Q: The target is RecX, a bacterial regulatory protein, with this sequence: MSARTPLEIRALRMLARREHSRQELEQKLAAHRESCETDELAEVLDTLEQQGYLSEQRAVEQIARTRRARFGSHRIVHELKAKGIDSHWIDNILPTLKETELEAALYIWSKKFDHPPASKEERSKQVRFMMNRGFSMETIRQVFAQVGEAST

The starting design is a 90-residue minibinder: GYKELAEISLKKAENSDDPDEKLDLLLLADLLLYALKKSDGEEISESEREEMKLKMKILEISIKYGVKGDEEMMEKAIKAAKALNKAAFN

Co-folded model of the target and the binder:
């Protein structure tokens, strides 16, 4: 009975590329319309969620998985919040982020640096890089403990 | 074959000025390359299979409600993708 609207088809095209949070998809769809009725947009998103094309859970899992190769937990959580993901979903993924953070930090450190820091200046540079990637100081200290620090 | 159709779809997507047409053509190319991978006997993971199943459903909906581009090519590509998707999942 109900035909799919142009707005719904555009939303499906975006979801076919990757997962989206509800808020991210809403913002993208609103940006593409000259006039936007909130009720129409909400109905489209409700329909796509009910049909399984839109899933907050899959969006959280995809972001966490794909960002882990490049970022620490602080940056991943920041992105989830920026996409409007509720604290409930963020709290649910936190154990996975914690469990994988040291492994991710070691991997990212090894891709960027050839050797443990040989001086205080070099350590500060490496710390800044790792903090900018979103790793906690606790995690960074664990990385240095495993790869060794210069003794002087 | 699938490779030729995928190359045509990618070239048309590259030359298109319509964002929706580009997305449909890219989705079509993804499905054709998946079909090629399967016909060549390559291993397909369960997550990859489920992703392509979703993309095929979306492309079929797009065709029904406003795909742009060559209707004949799109119909042939969809038939090929459906036949291969059936074989891959059954």
């Amino acid at each position: 009975m109900s035909a799919r609207t142009p707005l719904e088809i555009r939303a499906l095209r975006m979801l076919a590329r990757r997962e989206h949070s509800r808020q991210e998809l809403e913002q993208k769809l609103a940006a593409h319309r000259e006039s936007c009725e909130t009720d129409e947009l909400a109905e489209v998103l409700d329909t796509l969620e009910q049909q399984g094309y839109l899933s907050e859970q899959r969006a959280v899992e995809q972001i966490a998985r794909t960002r882990r190769a490049r970022f620490g937990s602080h940056r991943i959580v920041h992105e989830l919040k920026a996409k409007g993901i509720d604290s409930h979903w963020i709290d649910n993924i936190l154990p996975t982020l914690k469990e994988t953070e040291l492994e991710a930090a070691l991997y990212i450190w090894s891709k960027k640096f050839d050797h443990p820091p040989a001086s205080k200046e070099e350590r500060s540079k490496q710390v800044r890089f790792m903090m900018n990637r979103g790793f906690s100081m606790e995690t960074i200290r664990q990385v240095f403990a495993q790869v060794g620090e210069a003794s002087t | 074959g699938y490779k030729e159709l995928a190359e045509i779809s990618l070239k048309k997507a590259e030359n298109s000025d319509d964002p929706d047409e580009k997305l449909d053509l890219l989705l079509l190319a993804d499905l054709l390359l998946y079909a090629l991978k399967k016909s060549d006997g390559e291993e397909i993971s369960e997550s990859e299979r489920e992703e392509m199943k979703l993309k095929m459903k979306i492309l079929e909906i797009s065709i029904k409600y406003g795909v742009k581009g060559d209707e004949e090519m799109m119909e042939k590509a969809i038939k090929a993708a459906k036949a291969l998707n059936k074989a891959a999942f059954n």

Where is the site?

A: It covers the target's N-terminal stretch from Arg4 to Glu19, along with Tyr53 and the helix bearing Arg58, Gln62 and Arg65. All structures and outcomes here are computed, and none has been checked by experiment.

Q: Each round compares a binder variant with the reference, the best design so far. What does tyrosine 65 to leucine, in helix 3, do?

A: It ranks about the same, so the start remains the reference. Neither design docks with confidence, leaving no contacts to compare.

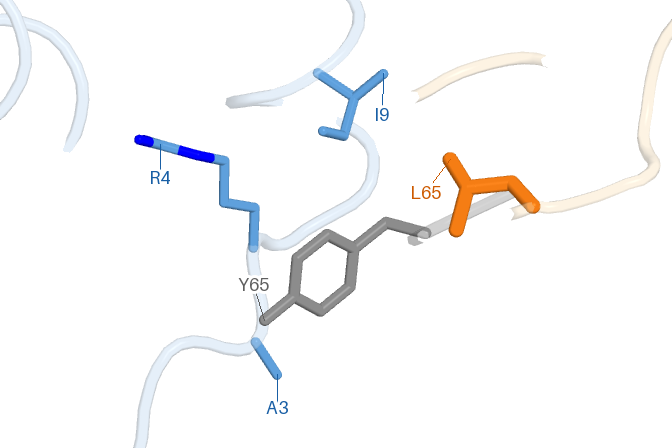
Tyrosine 65 to leucine, with the old side chain gray, the new one orange, and target Ala3, Arg4 and Ile9 blue. These views use one predicted model apiece and draw its polar contacts as dashes; the text follows the consensus of the predictions, so the two can differ.

Q: And lysine 55 to tryptophan, in the same helix?

A: Computed binding goes down, and the mutation is dropped. The binder's placement is too uncertain to say why.

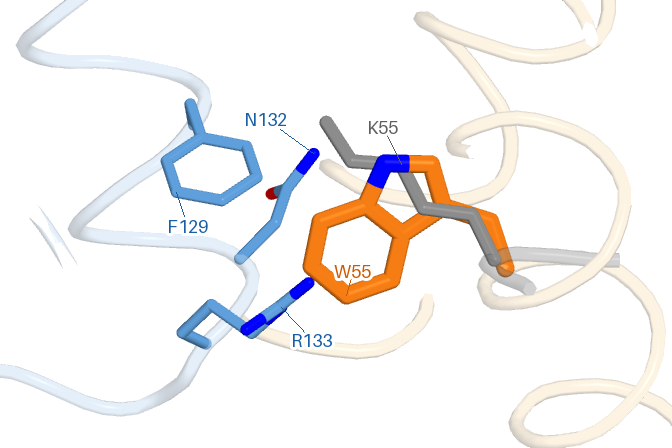
Lysine 55 to tryptophan near target Phe129, Asn132 and Arg133, with the old binder superimposed on the new pose.

Q: What about lysine 57 to leucine?

A: It ranks worse, so Lys57 stays. Trading this charge for a hydrophobic group leaves the docking unresolved.

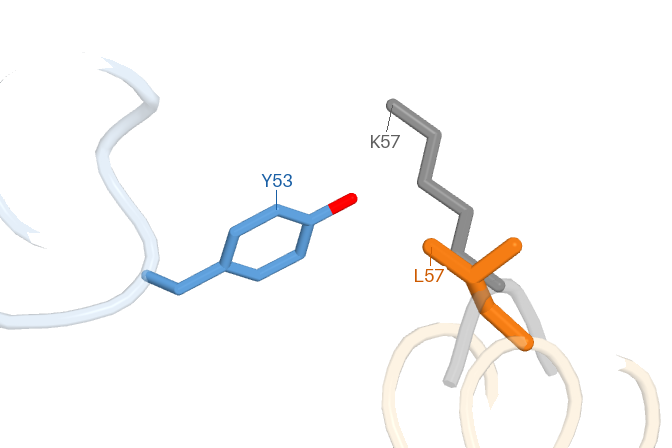
Lysine 57 to leucine beside target Tyr53.

Q: How does aspartate 20 to tryptophan fare, in helix 2?

A: The variant is a poorer predicted binder and is set aside. It loses an acid, but no reliable pose ties that to the result.

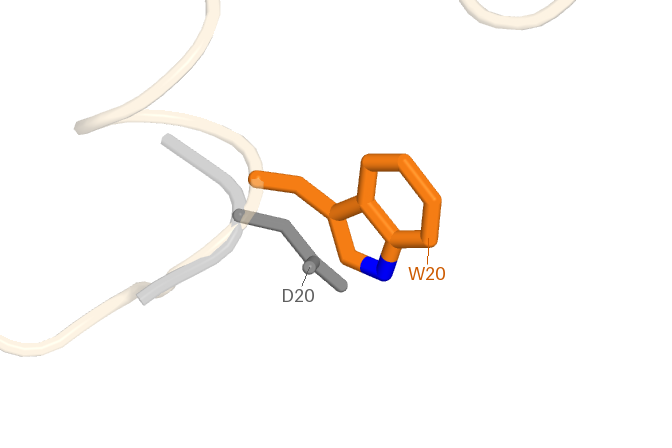
Aspartate 20 to tryptophan, superimposed on the new pose, with no target residue nearby.

Q: Suppose serine 62 to glutamate comes with tyrosine 65 to glutamine?

A: The pair is computed to be unfavorable, so the start stands. Placement remains doubtful, and neither mutation can be blamed individually.

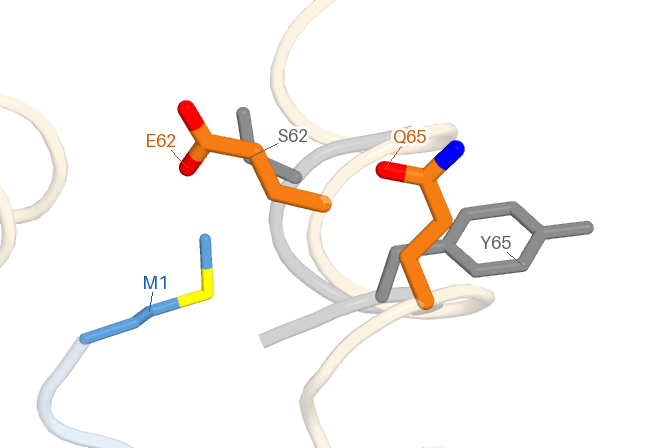
Serine 62 to glutamate and tyrosine 65 to glutamine, superimposed on the new pose, with target Met1.

Q: What happens with serine 47 to arginine, in helix 3?

A: Computed binding goes up, making this the reference. The binder now docks confidently, with Arg47 resting against target Arg65. Two neighboring positive charges would ordinarily repel, so the contact does not fully explain the gain, though arginines can stack their flat ends.

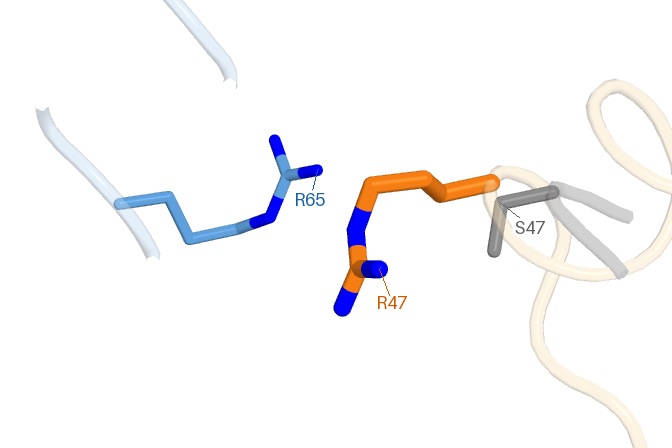
Serine 47 to arginine beside target Arg65.

Q: And reversing that charge, arginine 47 to glutamate?

A: It ranks worse, and Arg47 is kept. An acid might seem to suit target Arg65, yet the pose becomes uncertain again. Perhaps arginine's reach and packing matter more here than charge.

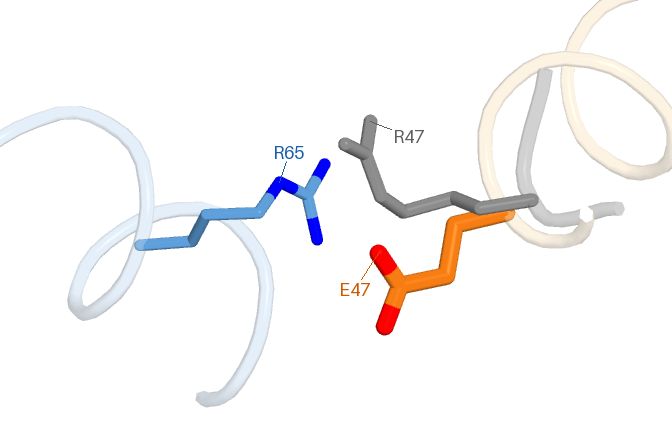
Arginine 47 to glutamate beside target Arg65.

Q: What does isoleucine 61 to alanine do, further along helix 3?

A: Computed binding falls sharply, so Ile61 stays. It lies against target Arg4 and Leu12, which alanine is probably too short to reach, and the variant has no dependable placement.

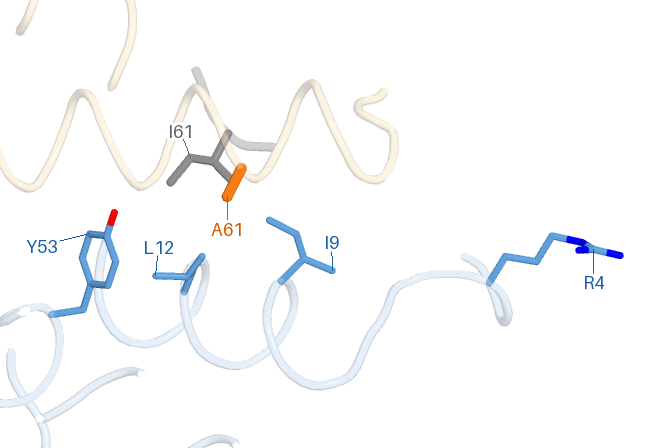
Isoleucine 61 to alanine among target Arg4, Ile9, Leu12 and Tyr53.

Q: How about leucine 26 to asparagine, in helix 2, with tyrosine 65 to leucine?

A: This is a poorer predicted binder, and neither mutation is kept. In the reference, Leu26 touches target Arg17, while Tyr65 meets target Arg4 and Ile9 and hydrogen-bonds to the Arg4 backbone. The variant docks uncertainly, and either mutation could be responsible.

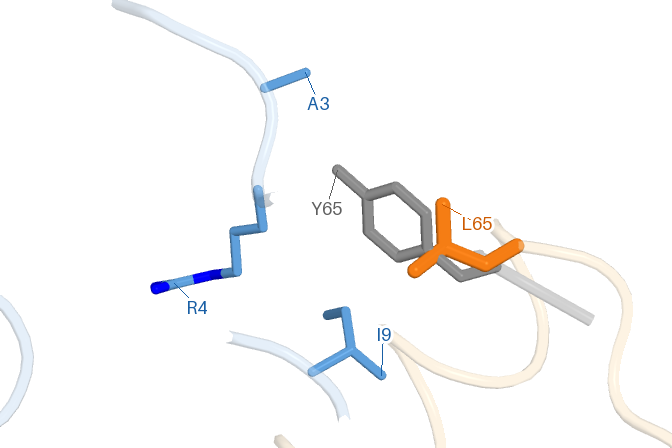
Tyrosine 65 to leucine near target Ala3, Arg4 and Ile9.

Q: And isoleucine 61 to tyrosine?

A: It ranks far worse and is discarded. Isoleucine's fit against target Arg4 and Leu12 gives way to an unsettled pose, suggesting the ring is too bulky.

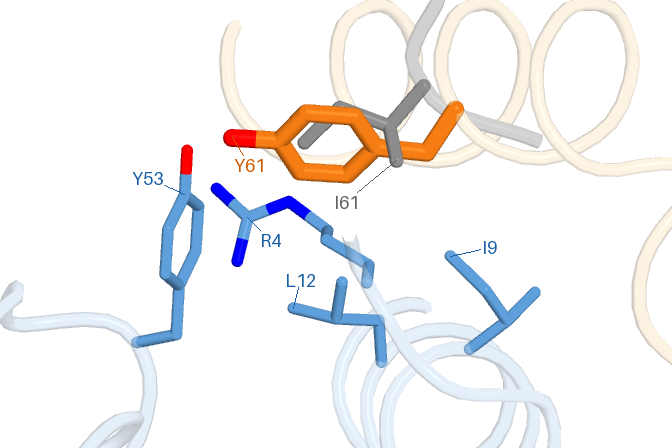
Isoleucine 61 to tyrosine, superimposed on the earlier pose, with target Arg4, Ile9, Leu12 and Tyr53.

Q: What comes of methionine 73 to lysine, in helix 4?

A: It is a far better predicted binder and becomes the reference. Contacts do not explain this: neither residue consistently touches the target, and a backbone hydrogen bond between binder Gly66 and target Arg13 disappears.

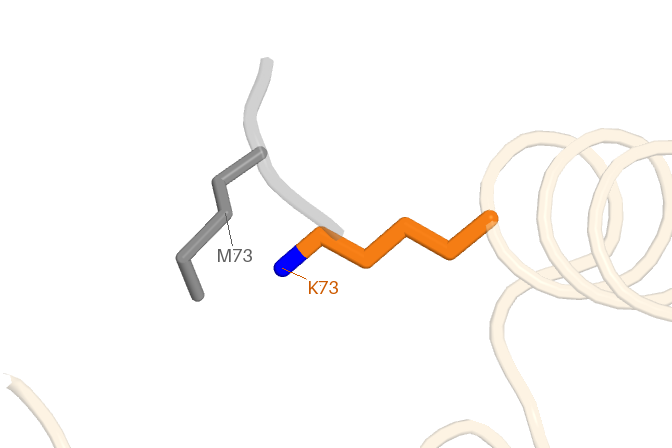
Methionine 73 to lysine, superimposed on the new pose, with no target residue nearby.

Q: And alanine 81 to leucine, in that same helix?

A: It is computed to be strongly unfavorable, so the reference holds. Neither side chain keeps contact with the target, and binder Lys57 gains a hydrogen bond to target Tyr53, leaving the drop unexplained.

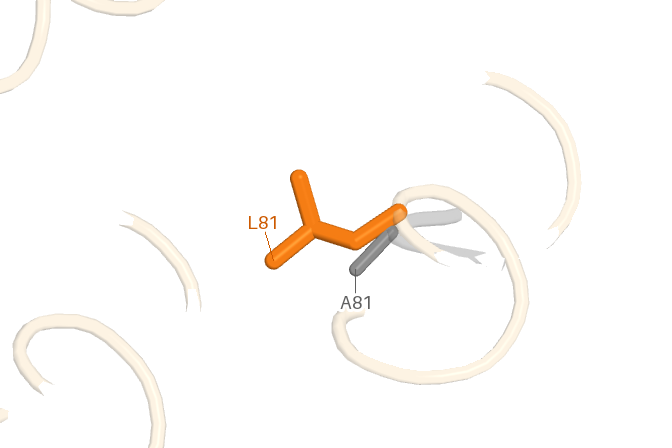
Alanine 81 to leucine, superimposed on the new pose, with no target residue nearby.

Q: What about leucine 54 to tyrosine, in helix 3?

A: Computed binding drops steeply, and Leu54 stays. Tyrosine retains leucine's contact with target Tyr53 and adds Ala16. Binder Lys55 also reaches Ala16, and Lys57 hydrogen-bonds to Tyr53, but binder Glu51 loses its salt bridge to target Arg65. That loss may outweigh the additions.

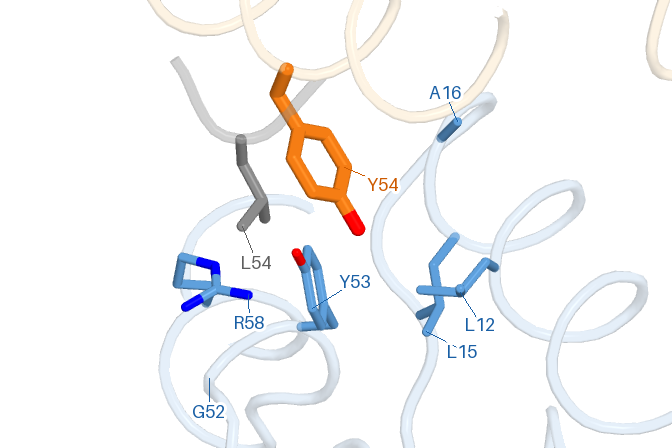
Leucine 54 to tyrosine near target Leu12, Leu15, Ala16 and Tyr53.

Q: How does leucine 27 to threonine, in helix 2, fare together with alanine 81 to leucine?

A: The pair ranks better, and both enter the reference. Thr27 keeps leucine's contact with target Ala16 and adds a hydrogen bond to Arg17. Binder Lys55 gains a hydrogen bond to the Arg17 backbone, Ser62 gains a backbone hydrogen bond with target Arg13, and Ile58 reaches target Leu15, although Ile61 leaves target Leu12. Since Leu81 alone ranks far worse, threonine probably drives the gain, though the two may act jointly.

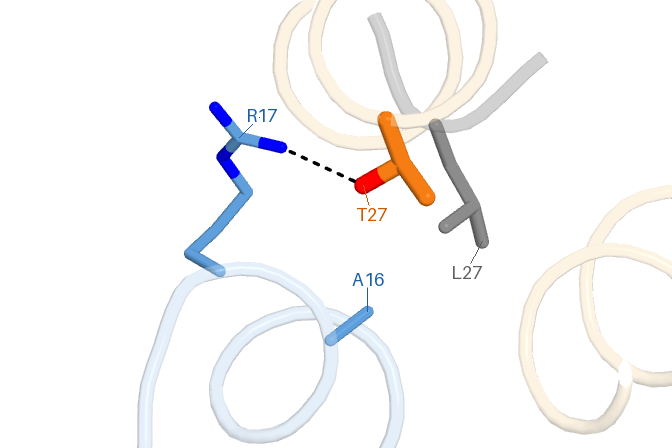
Leucine 27 to threonine beside target Ala16 and Arg17.

Q: What does isoleucine 61 to glutamate do?

A: Computed binding is essentially level, so Ile61 remains. Packing against target Arg4 becomes a salt bridge, with an added hydrogen bond to target Tyr53. Binder Lys57 also meets Tyr53, and Tyr65 trades target Pro6 for Arg4. The polar bonds may only repay the cost of shedding water.

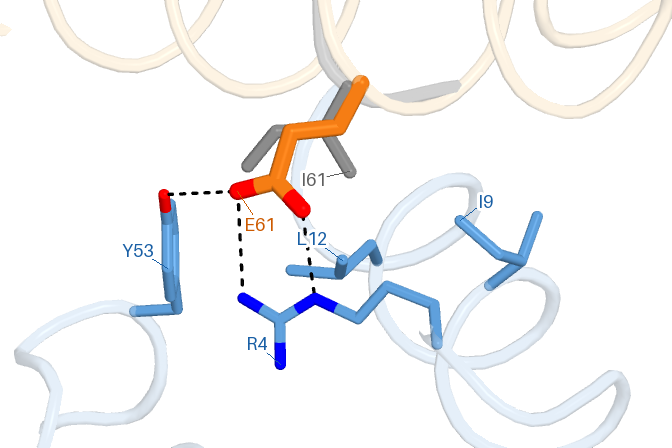
Isoleucine 61 to glutamate among target Arg4, Ile9, Leu12 and Tyr53.

Q: And tyrosine 65 to arginine?

A: It is a much poorer predicted binder and is rejected. Tyrosine lies against target Pro6 and Ile9, whereas arginine finds no lasting partner. The binder shifts, parting Thr27 from target Ala16 and Ile61 from target Arg4, and breaking Ser62's hydrogen bond with target Arg13. A positive charge probably suits this nonpolar patch among arginines poorly.

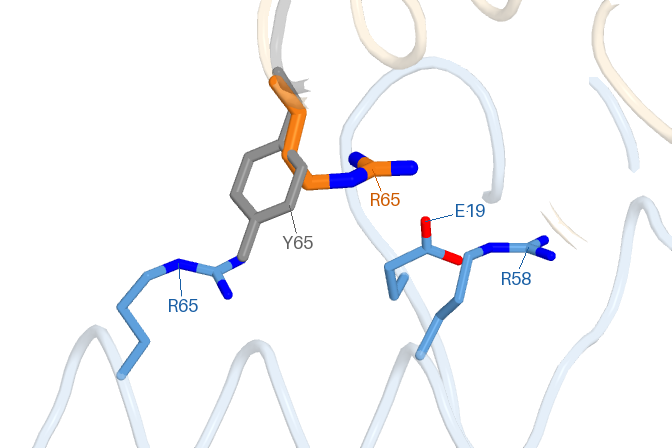
Tyrosine 65 to arginine, superimposed on the new pose, with target Glu19, Arg58 and Arg65.

Q: How about isoleucine 61 to glutamine?

A: It ranks about even, leaving the reference unchanged. Hydrogen bonds to target Arg4 and Tyr53 replace the packing against Arg4. Since glutamate fares similarly, negative charge seems to add little here.

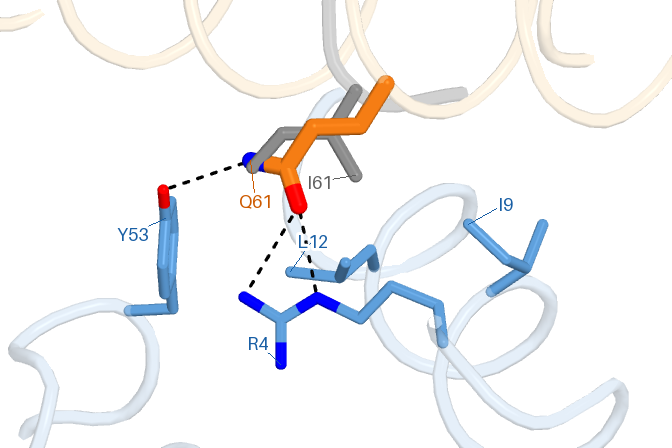
Isoleucine 61 to glutamine among target Arg4, Ile9, Leu12 and Tyr53.

Q: And serine 62 to threonine?

A: Computed binding barely moves, so Ser62 stays. Threonine still touches target Arg13 and adds Ile9 and Leu12, but loses the backbone hydrogen bond, perhaps an even trade. Binder Lys57 meets target Tyr53, and Tyr65 moves from target Pro6 to Arg4.

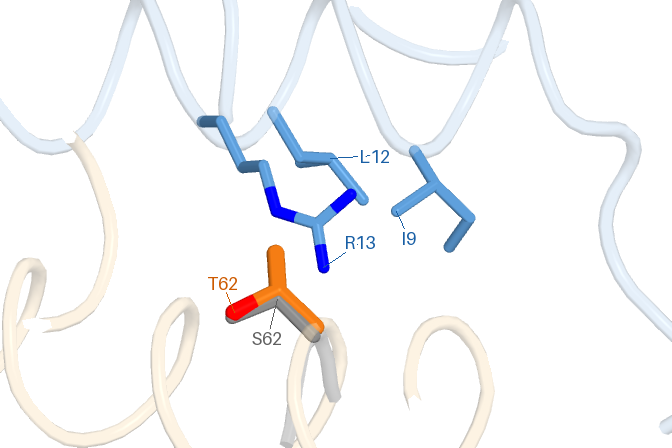
Serine 62 to threonine beside target Ile9, Leu12 and Arg13.

Q: Which design ranks best overall?

A: The one carrying serine 47 to arginine, methionine 73 to lysine, leucine 27 to threonine and alanine 81 to leucine. It is a far better predicted binder than the start, with a confidently modelled interface: GYKELAEISLKKAENSDDPDEKLDLLTLADLLLYALKKSDGEEISEREREEMKLKMKILEISIKYGVKGDEEKMEKAIKALKALNKAAFN

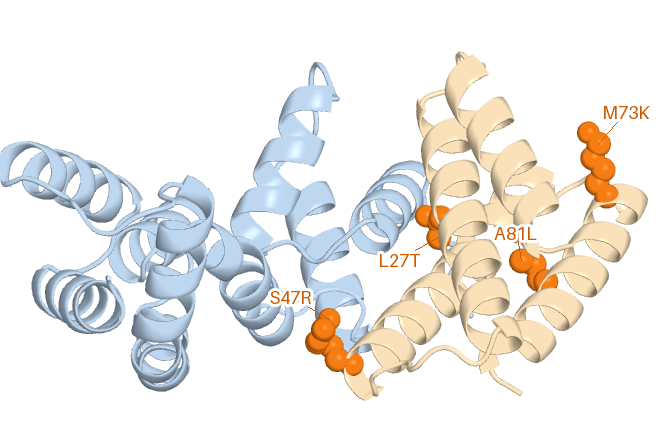
The final complex, with the target pale blue, the binder pale orange and side chains that differ from the start as orange spheres.

Q: What does this target want from a binder?

A: The predictions favor two helices sharing the work. Helix 2 meets the target's arginines with acids: Asp20 pairs with Arg10 and Arg13, Asp24 with Arg13, and Asp30 with Arg17. Binder Leu23 and Leu26 add nonpolar contact, and a small hydrogen-bonding residue appears to suit position 27.

Helix 3 supplies hydrophobic side chains: Leu54 against target Tyr53, Ile58 against target Leu12, Leu15, Ala16 and Tyr53, and Tyr65 against target Pro6 and Ile9. Around them, binder Lys55 and Ser62 provide hydrogen bonds, while Glu51 and Arg47 engage target Arg65. Several of these positions are never varied, so their roles rest on the modelled structure alone.

Binder position 61 seems to need a medium-sized side chain, with polar ones tolerated in the final design, and lysine is favored over methionine at 73 for reasons the contacts do not reveal. The predictions argue against alanine or tyrosine at 61, tyrosine at 54, arginine at 65 and glutamate at 47, so even on this positively charged site, an extra acid is no guarantee of better computed binding.